Reshaping a nanobody against a DUF4276 protein

The target is a DUF4276 family protein from Quadrisphaera, and the sequence used here may be just one domain of it. The binder is a nanobody of 113 residues.

Target sequence: MPDPQDLVGVLVEGETDLPAVDSLLASCGLARDAARTIVALGKGQLDSRIASVNRNARRQRWFVLRDLDRDGGRCALVLRRSLLAPERQEPDLVLRIAVTSLESWLLADSEAFAEHFKVPLSKVPGRPDDLDDAKVALVNACRSSQSRAVRAGMVPPAQTRRRVGPEYVALIGDYCREAWRPTVAATGSPSLERALRDIRRRFGGDS

Starting nanobody: QVQLQESGGGLVQPGGSLRLSCAASGTTIGLYQWGWYRQAPGKERELVASILADGDAMYAESVEGRFTISRDNVKNTLYLQMNSLKPEDTAMYYCRDVLGTSWGQGTQVTVSS

This is the structural model for those sequences.
């Protein structure tokens, strides 16, 4: 049972982000507070809640994860500033932008990704923070998987306009829990490195 | 053990309305974030509406303005009022604690002329 001082409230864009956030917080000796977990239905709903979460951060720790995507002129600092304005950021709020999205962070541990999804390492993008669309890149890497289950689960059927396969959520969750290493991924992702640094600085999250 | 029973689905014409219900036991709806998910054939389940413990609601863009989530904490029941239904709303609908791991059998909604 985690120590109450190790618990962090979380606001994310969708439930698919939670396994990655759990792994990220655990790497800092922290745990997500189930009672203070908010799963937004997309970035618009997340953005509208930042002010109230920031005010609650006067009393309790909060971590907010938001993808950059194509927002803020593709600049994480511009986006982060616009999300907080006009609020002054409370010390116990960590608001971080995944560049270019959470999938970039997942791809940044290229060896774990290749091993877990049975994808040739050469097919895993080497600079995931430069990807125009990291989710597409991740799915495309999985098209090269030796595993039929991975291809069927991660890759959308050809006759649909879906962006991901029917088991994407479950399989990404498994990857985050079983294989993805946030501290290794941070060596390949400046936005993830900054996120880990901010968590440690504001929450003192050393295990 | 958590048990979930969805009901209220059916066949309806475009523009029609349905009200879904979800009875829960072994858990308390009013203490957590609960939501309605839907799954069309060949697609992943998607969260379309959710209600926070404080009663505030959120909606996917595809249903905002047409769907209303609510709950009755005395009956421990979650509701989804679906208005102005479209053929693309056709799916099996499920309720769940957003952080939970259990699924009910769902209730089928079919929107067809």

The site centers on a target strand running from Thr37 to Val39, with loops at either end and nearby helices that present the acidic Glu15 and the basic Arg49. Residues are numbered sequentially along each chain, without an antibody numbering scheme. All structures and changes in binding here are predictions, not measurements. Each design makes one replacement in the parent sequence, meaning the best one so far, and is compared with it.

1. According to the prediction, L99F makes the binder much worse at holding the target. Leu99, in the nanobody's CDR3, rests against the target's Ala34 and Thr37. With phenylalanine there, the complex has no reliable modelled arrangement. Both side chains are hydrophobic, so the trouble may be shape: a rigid ring cannot necessarily settle where a branched chain does.

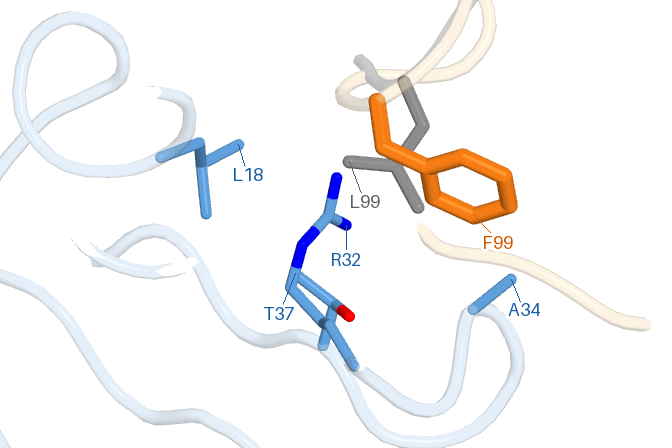
L99F near the target's Leu18, Arg32, Ala34 and Thr37, with the old side chain in gray, the new one in orange and target residues in blue. The close-ups each come from a single predicted structure, whose polar contacts are dashed; the description keeps to bonds found in a majority of the models.

2. As a result of V98G, predicted affinity decreases sharply. The binder's Val98, also in CDR3, makes a hydrophobic contact with Val39 on the target strand. Glycine removes that side chain and gives the backbone more freedom, and either effect could explain why the nanobody can no longer be placed with confidence.

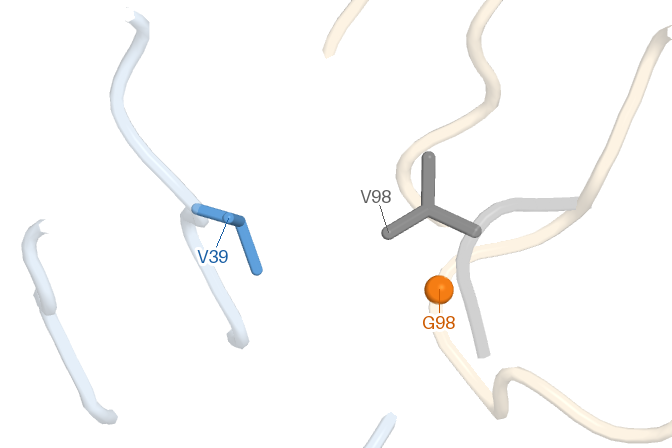
V98G beside the target's Val39.

3. Under M58F, the computed affinity of this binder moves steeply downward. Met58 in CDR2 reaches four target residues: Ala40, Leu41, Gln45 and Arg49. The phenylalanine version has no dependable binding position. Methionine is slim and flexible, which probably lets it follow an uneven surface that a flat ring fits poorly.

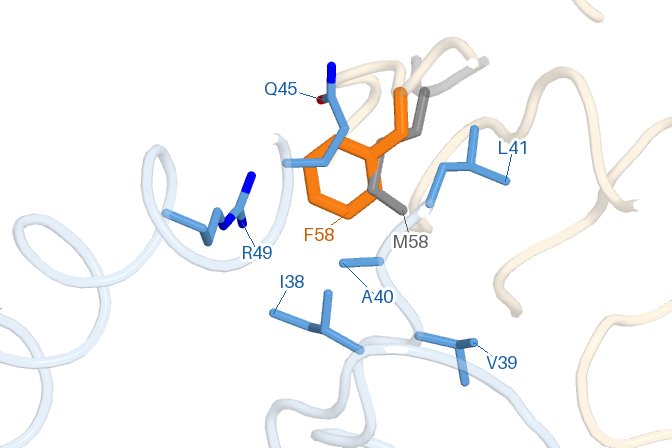
M58F among the target's Ile38, Val39, Ala40, Leu41, Gln45 and Arg49.

4. Introducing L52Y into the binder greatly decreases its predicted affinity for the target. Leu52 in CDR2 lies against the target's Ile38, a natural pairing of two aliphatic side chains. Tyrosine is longer and ends in a polar hydroxyl, and may be hard to accommodate here. How this variant would dock is left uncertain.

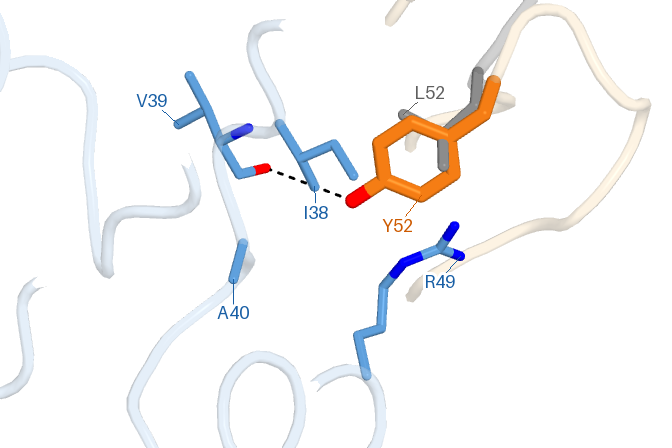
L52Y with the target's Ile38, Val39, Ala40 and Arg49.

5. Checked in silico, Y32R looks like a binder upgrade. Tyr32 in CDR1 has no consistent contact with the target, and the arginine that replaces it only grazes the target's Ala34. So faint a contact does not explain the gain. Y32R is carried forward into the parent sequence.

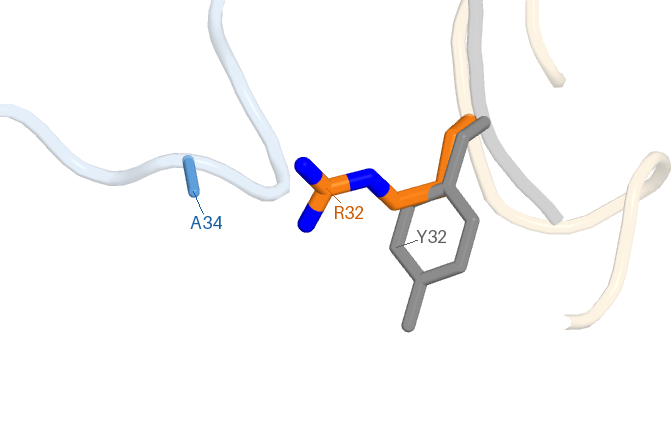
Y32R next to the target's Ala34.

6. Our model suggests that R96Q severely hinders recognition of the target. Arg96 in CDR3 forms a salt bridge with the target's Glu15. Glutamine is polar but shorter and uncharged, and it keeps no regular contact with the target. The likely lesson is that Glu15 needs a positive partner with enough reach.

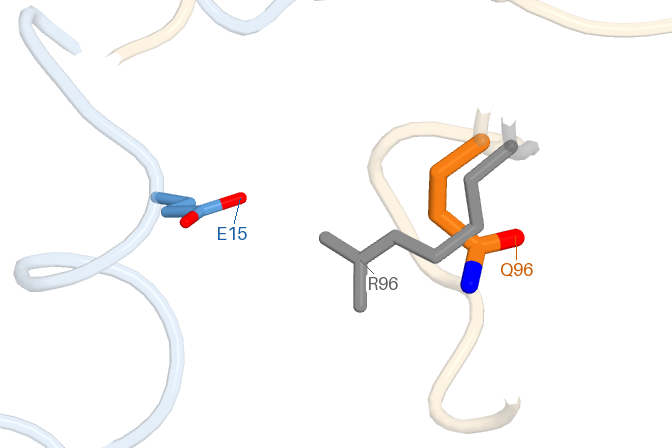
R96Q and the target's Glu15.

7. According to the prediction, Q33Y leaves the binder far less able to hold the target. Gln33 in CDR1 makes a hydrogen bond to the backbone of the target's Val39. Such bonds depend on precise distance and direction, and tyrosine's hydroxyl, at the far end of a ring, is probably misplaced to take over. No trustworthy complex emerges.

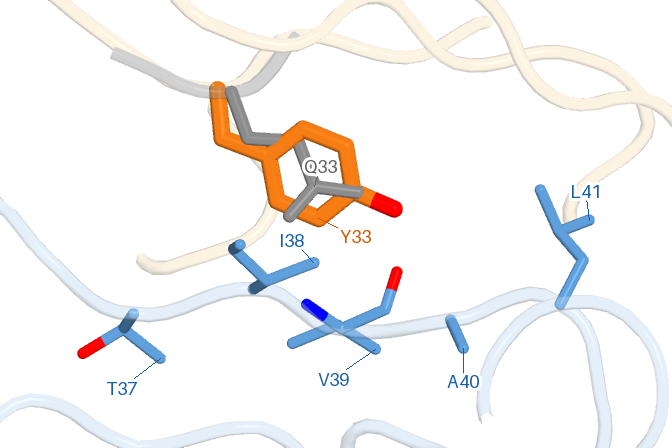
Q33Y laid onto the parent's pose, near the target's Thr37, Ile38, Val39, Ala40 and Leu41.

8. As a result of Q33M, expected affinity falls a long way. Methionine is close to glutamine in size and flexibility, but lacks the amide that bonds to the backbone of the target's Val39. The binding position again becomes uncertain, which suggests that bulk alone was not the problem with tyrosine.

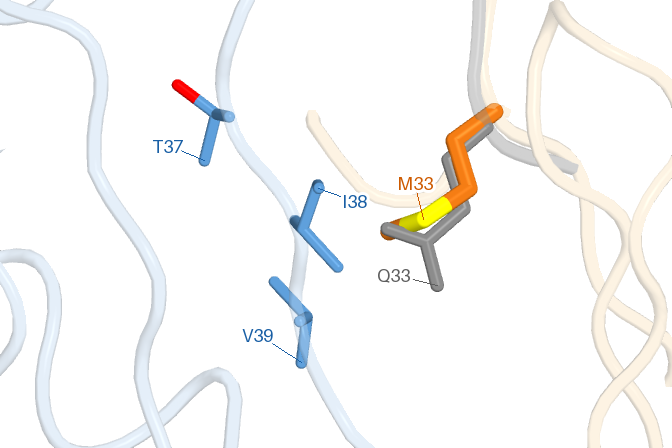
Q33M superimposed on the parent's pose, beside the target's Thr37, Ile38 and Val39.

9. Under A57E, the predicted affinity of this binder hardly moves. Ala57 in CDR2 just brushes the target's Arg49, and glutamate does the same. Opposite charges might seem an easy win, but no salt bridge forms at this position, perhaps because the side chain is poorly aimed. The parent sequence keeps its alanine.

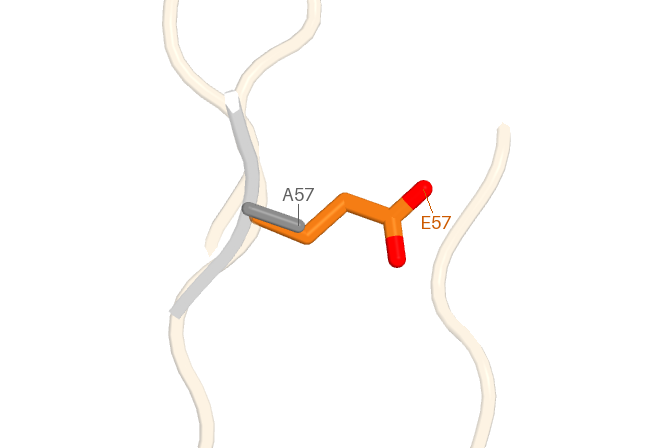
A57E, with no target residue close enough to be drawn.

10. Introducing M58W into the binder cuts its computed affinity heavily. Tryptophan retains methionine's contacts with the target's Ala40, Gln45 and Arg49, but trades Leu41 for Ile38. Reaching the target is evidently not the same as fitting it. With both aromatic replacements faring badly, this position seems to prefer a narrow, pliable chain.

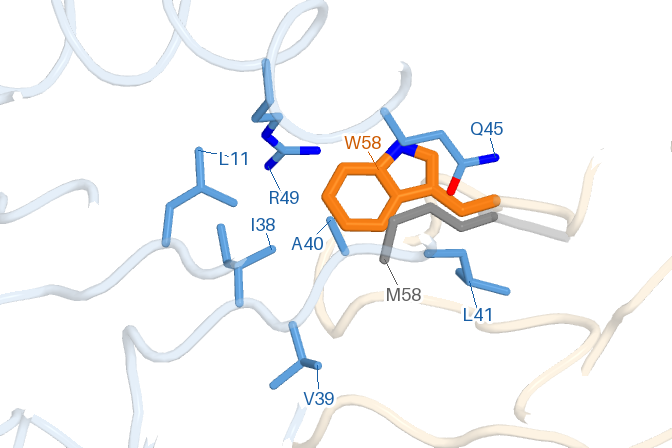
M58W among the target's Leu11, Ile38, Val39, Ala40, Leu41, Gln45 and Arg49.

11. Checked in silico on the parent sequence that now carries Y32R, L52Y looks like a major downgrade. As in design 4, giving up leucine's contact with the target's Ile38 leaves no convincing docked structure. Seeing this in two backgrounds strengthens the inference that tyrosine is a poor fit here.

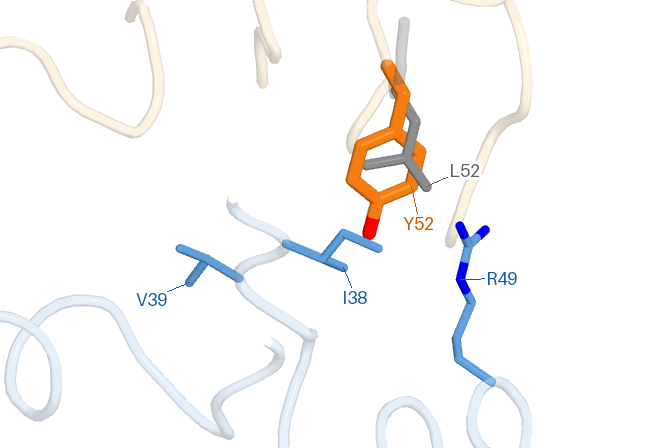
L52Y near the target's Ile38, Val39 and Arg49.

12. Our model suggests that Q33L greatly impairs recognition of the target. Leucine might appear suited to a strand bearing Ile38 and Val39, but its side chain cannot hydrogen bond to the target's backbone, and the complex is left unresolved. Tyrosine, methionine and leucine all lack glutamine's amide, the simplest explanation for their shared result.

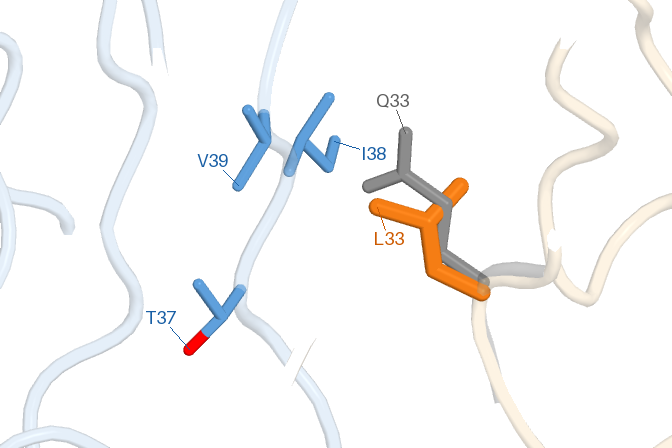
Q33L placed on the parent's pose, alongside the target's Thr37, Ile38 and Val39.

13. According to the prediction, V98S makes the binder much poorer at holding the target. Serine offers a small polar group where valine presents two methyls to the target's Val39, and no clear binding mode survives. Serine does not loosen a backbone as glycine does, so the lost hydrophobic contact is the more plausible common cause.

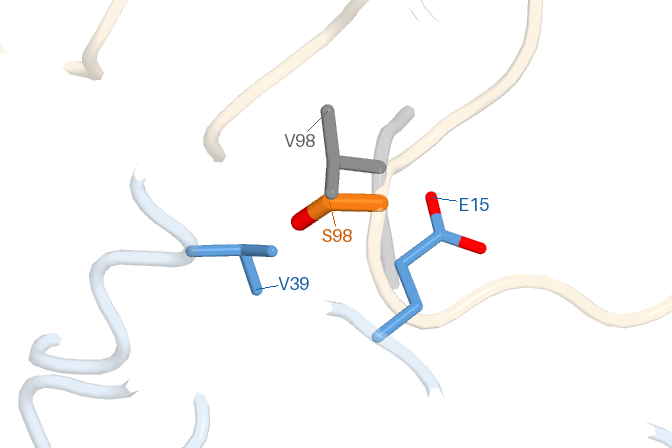
V98S with the target's Glu15 and Val39.

14. As a result of R32N, predicted affinity holds about steady. The binder's Arg32 has only a glancing contact with the target's Ala34, and asparagine has no lasting contact at all. The gain in design 5 therefore seems to need neither that contact nor a positive charge, and may come from removing tyrosine. Arginine stays in the parent sequence.

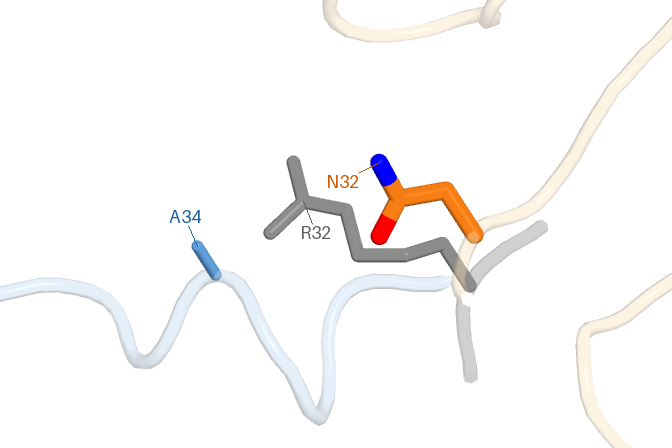
R32N near the target's Ala34.

15. Under L99K, the modelled affinity of this binder drops a great deal. Lysine exchanges the branched hydrophobic group that meets the target's Ala34 and Thr37 for a thin chain with a charged tip. It may give up leucine's fit without gaining enough in return, though the predicted complex is too uncertain to show this.

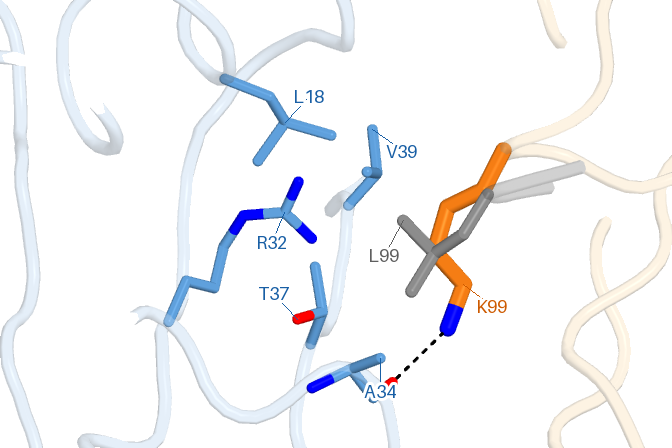
L99K among the target's Leu18, Arg32, Ala34, Thr37 and Val39.

16. Introducing A53W into the binder increases its predicted affinity for the target. Ala53 in CDR2 makes no sustained contact, whereas tryptophan spreads across the target's Arg36, Thr37 and Ile38. The aromatic replacements at 33, 52, 58 and 99 all displaced a side chain already engaged with the target. This one appears to fill vacant space, adding buried surface. A53W joins Y32R in the parent sequence.

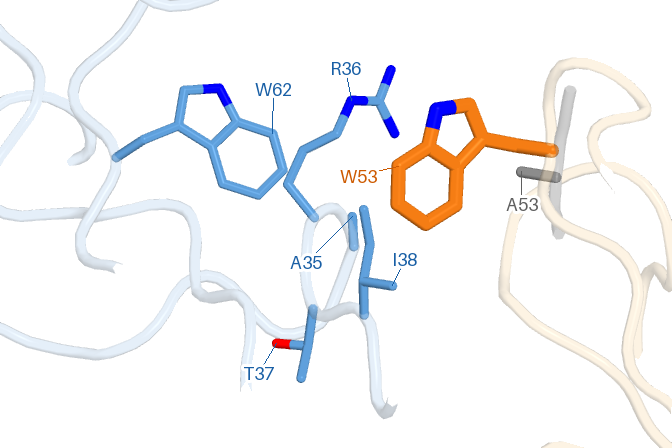
A53W with the target's Ala35, Arg36, Thr37, Ile38 and Trp62.

17. Checked in silico, S50R looks like a substantial downgrade. Ser50 in CDR2 only skims the target's Leu41, and with arginine the nanobody finds no credible position. A light contact need not mean spare room: a long, charged side chain may be crowded beside this hydrophobic part of the target.

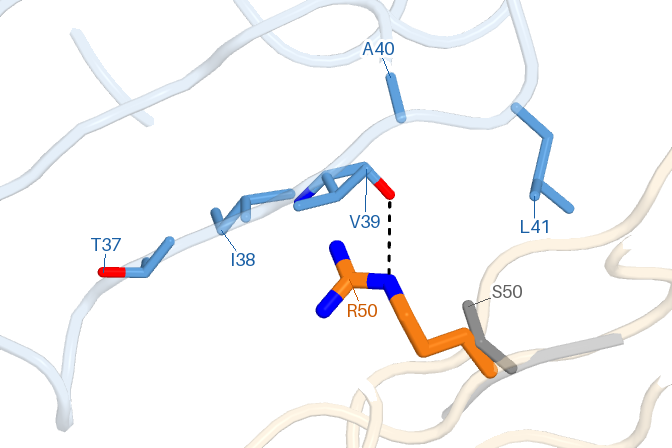
S50R near the target's Thr37, Ile38, Val39, Ala40 and Leu41.

18. Our model suggests that L99R enhances recognition of the target. Arginine keeps leucine's contacts with the target's Ala34 and Thr37 and extends to its Leu18 and Arg32. It also adds a salt bridge to Asp22 and a hydrogen bond to Thr37, which apparently outweigh the like charge of the target's Arg32 close by. Elsewhere, the binder's Lys43 comes to rest against the target's Arg162, while the binder's Glu44 loses a salt bridge to it. Why does arginine fare so differently from lysine? Its longer reach and broad guanidinium group may let it serve two polar partners at once, although lysine was tried before A53W, so the comparison is imperfect. L99R is kept.

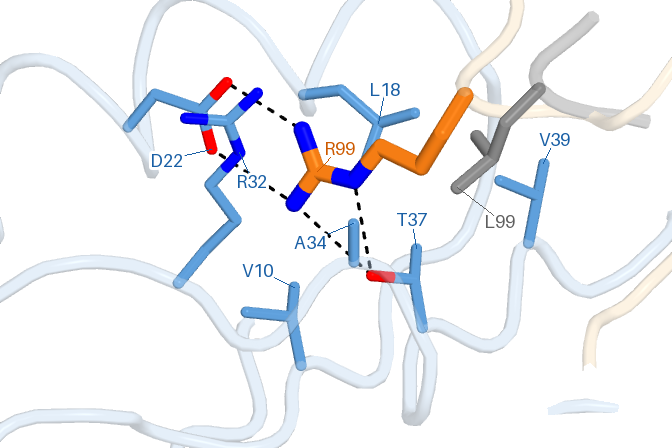
L99R among the target's Val10, Leu18, Asp22, Arg32, Ala34, Thr37 and Val39.

The best design overall is Y32R/A53W/L99R. It is predicted to bind far better than the starting nanobody, and its interface is modelled with confidence. In this complex, Trp53 also reaches the target's Trp62, and the binder's Arg32 lies against the target's Ala34 and Ala35.

Final nanobody: QVQLQESGGGLVQPGGSLRLSCAASGTTIGLRQWGWYRQAPGKERELVASILWDGDAMYAESVEGRFTISRDNVKNTLYLQMNSLKPEDTAMYYCRDVRGTSWGQGTQVTVSS

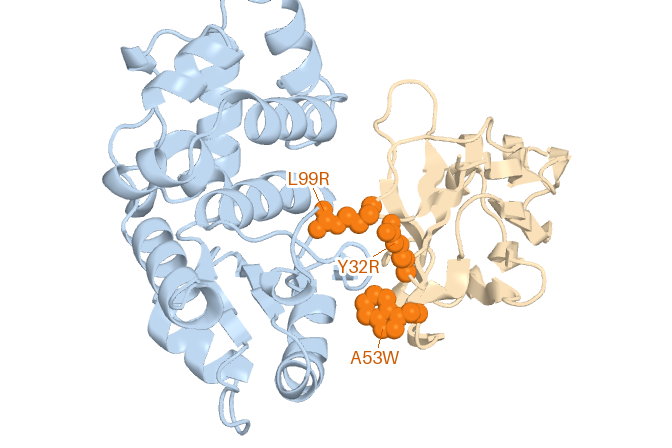
The whole final complex, with the target in pale blue, the binder in pale orange and the side chains that differ from the start as orange spheres.

What does this target want from a binder? The predictions favor a close fit along its strand, with glutamine at binder position 33 to hydrogen bond to the backbone of Val39, and aliphatic side chains at 98 and 52 to cover Val39 and Ile38. They favor a flexible methionine at 58, spanning the target's Ala40, Leu41, Gln45 and Arg49, and a broad tryptophan at 53, over Arg36 to Ile38. The target's acidic residues are best met by arginines, at 96 for Glu15 and at 99 for Asp22. The binder's Asp56 pairs with Arg49 and its Leu47 contacts Leu41, but neither was varied, so their importance is untested.

Binder positions 32 and 57 look more forgiving: arginine and asparagine do about equally well at 32, as do alanine and glutamate at 57. The predictions argue against aromatic rings at 33, 52, 58 and 99, against giving up the amide at 33 or the charge at 96, against a tiny or polar residue at 98, and against arginine at 50 or lysine at 99. Extra bulk and charge are favored where the side chain appears to have both room and a partner it can reach.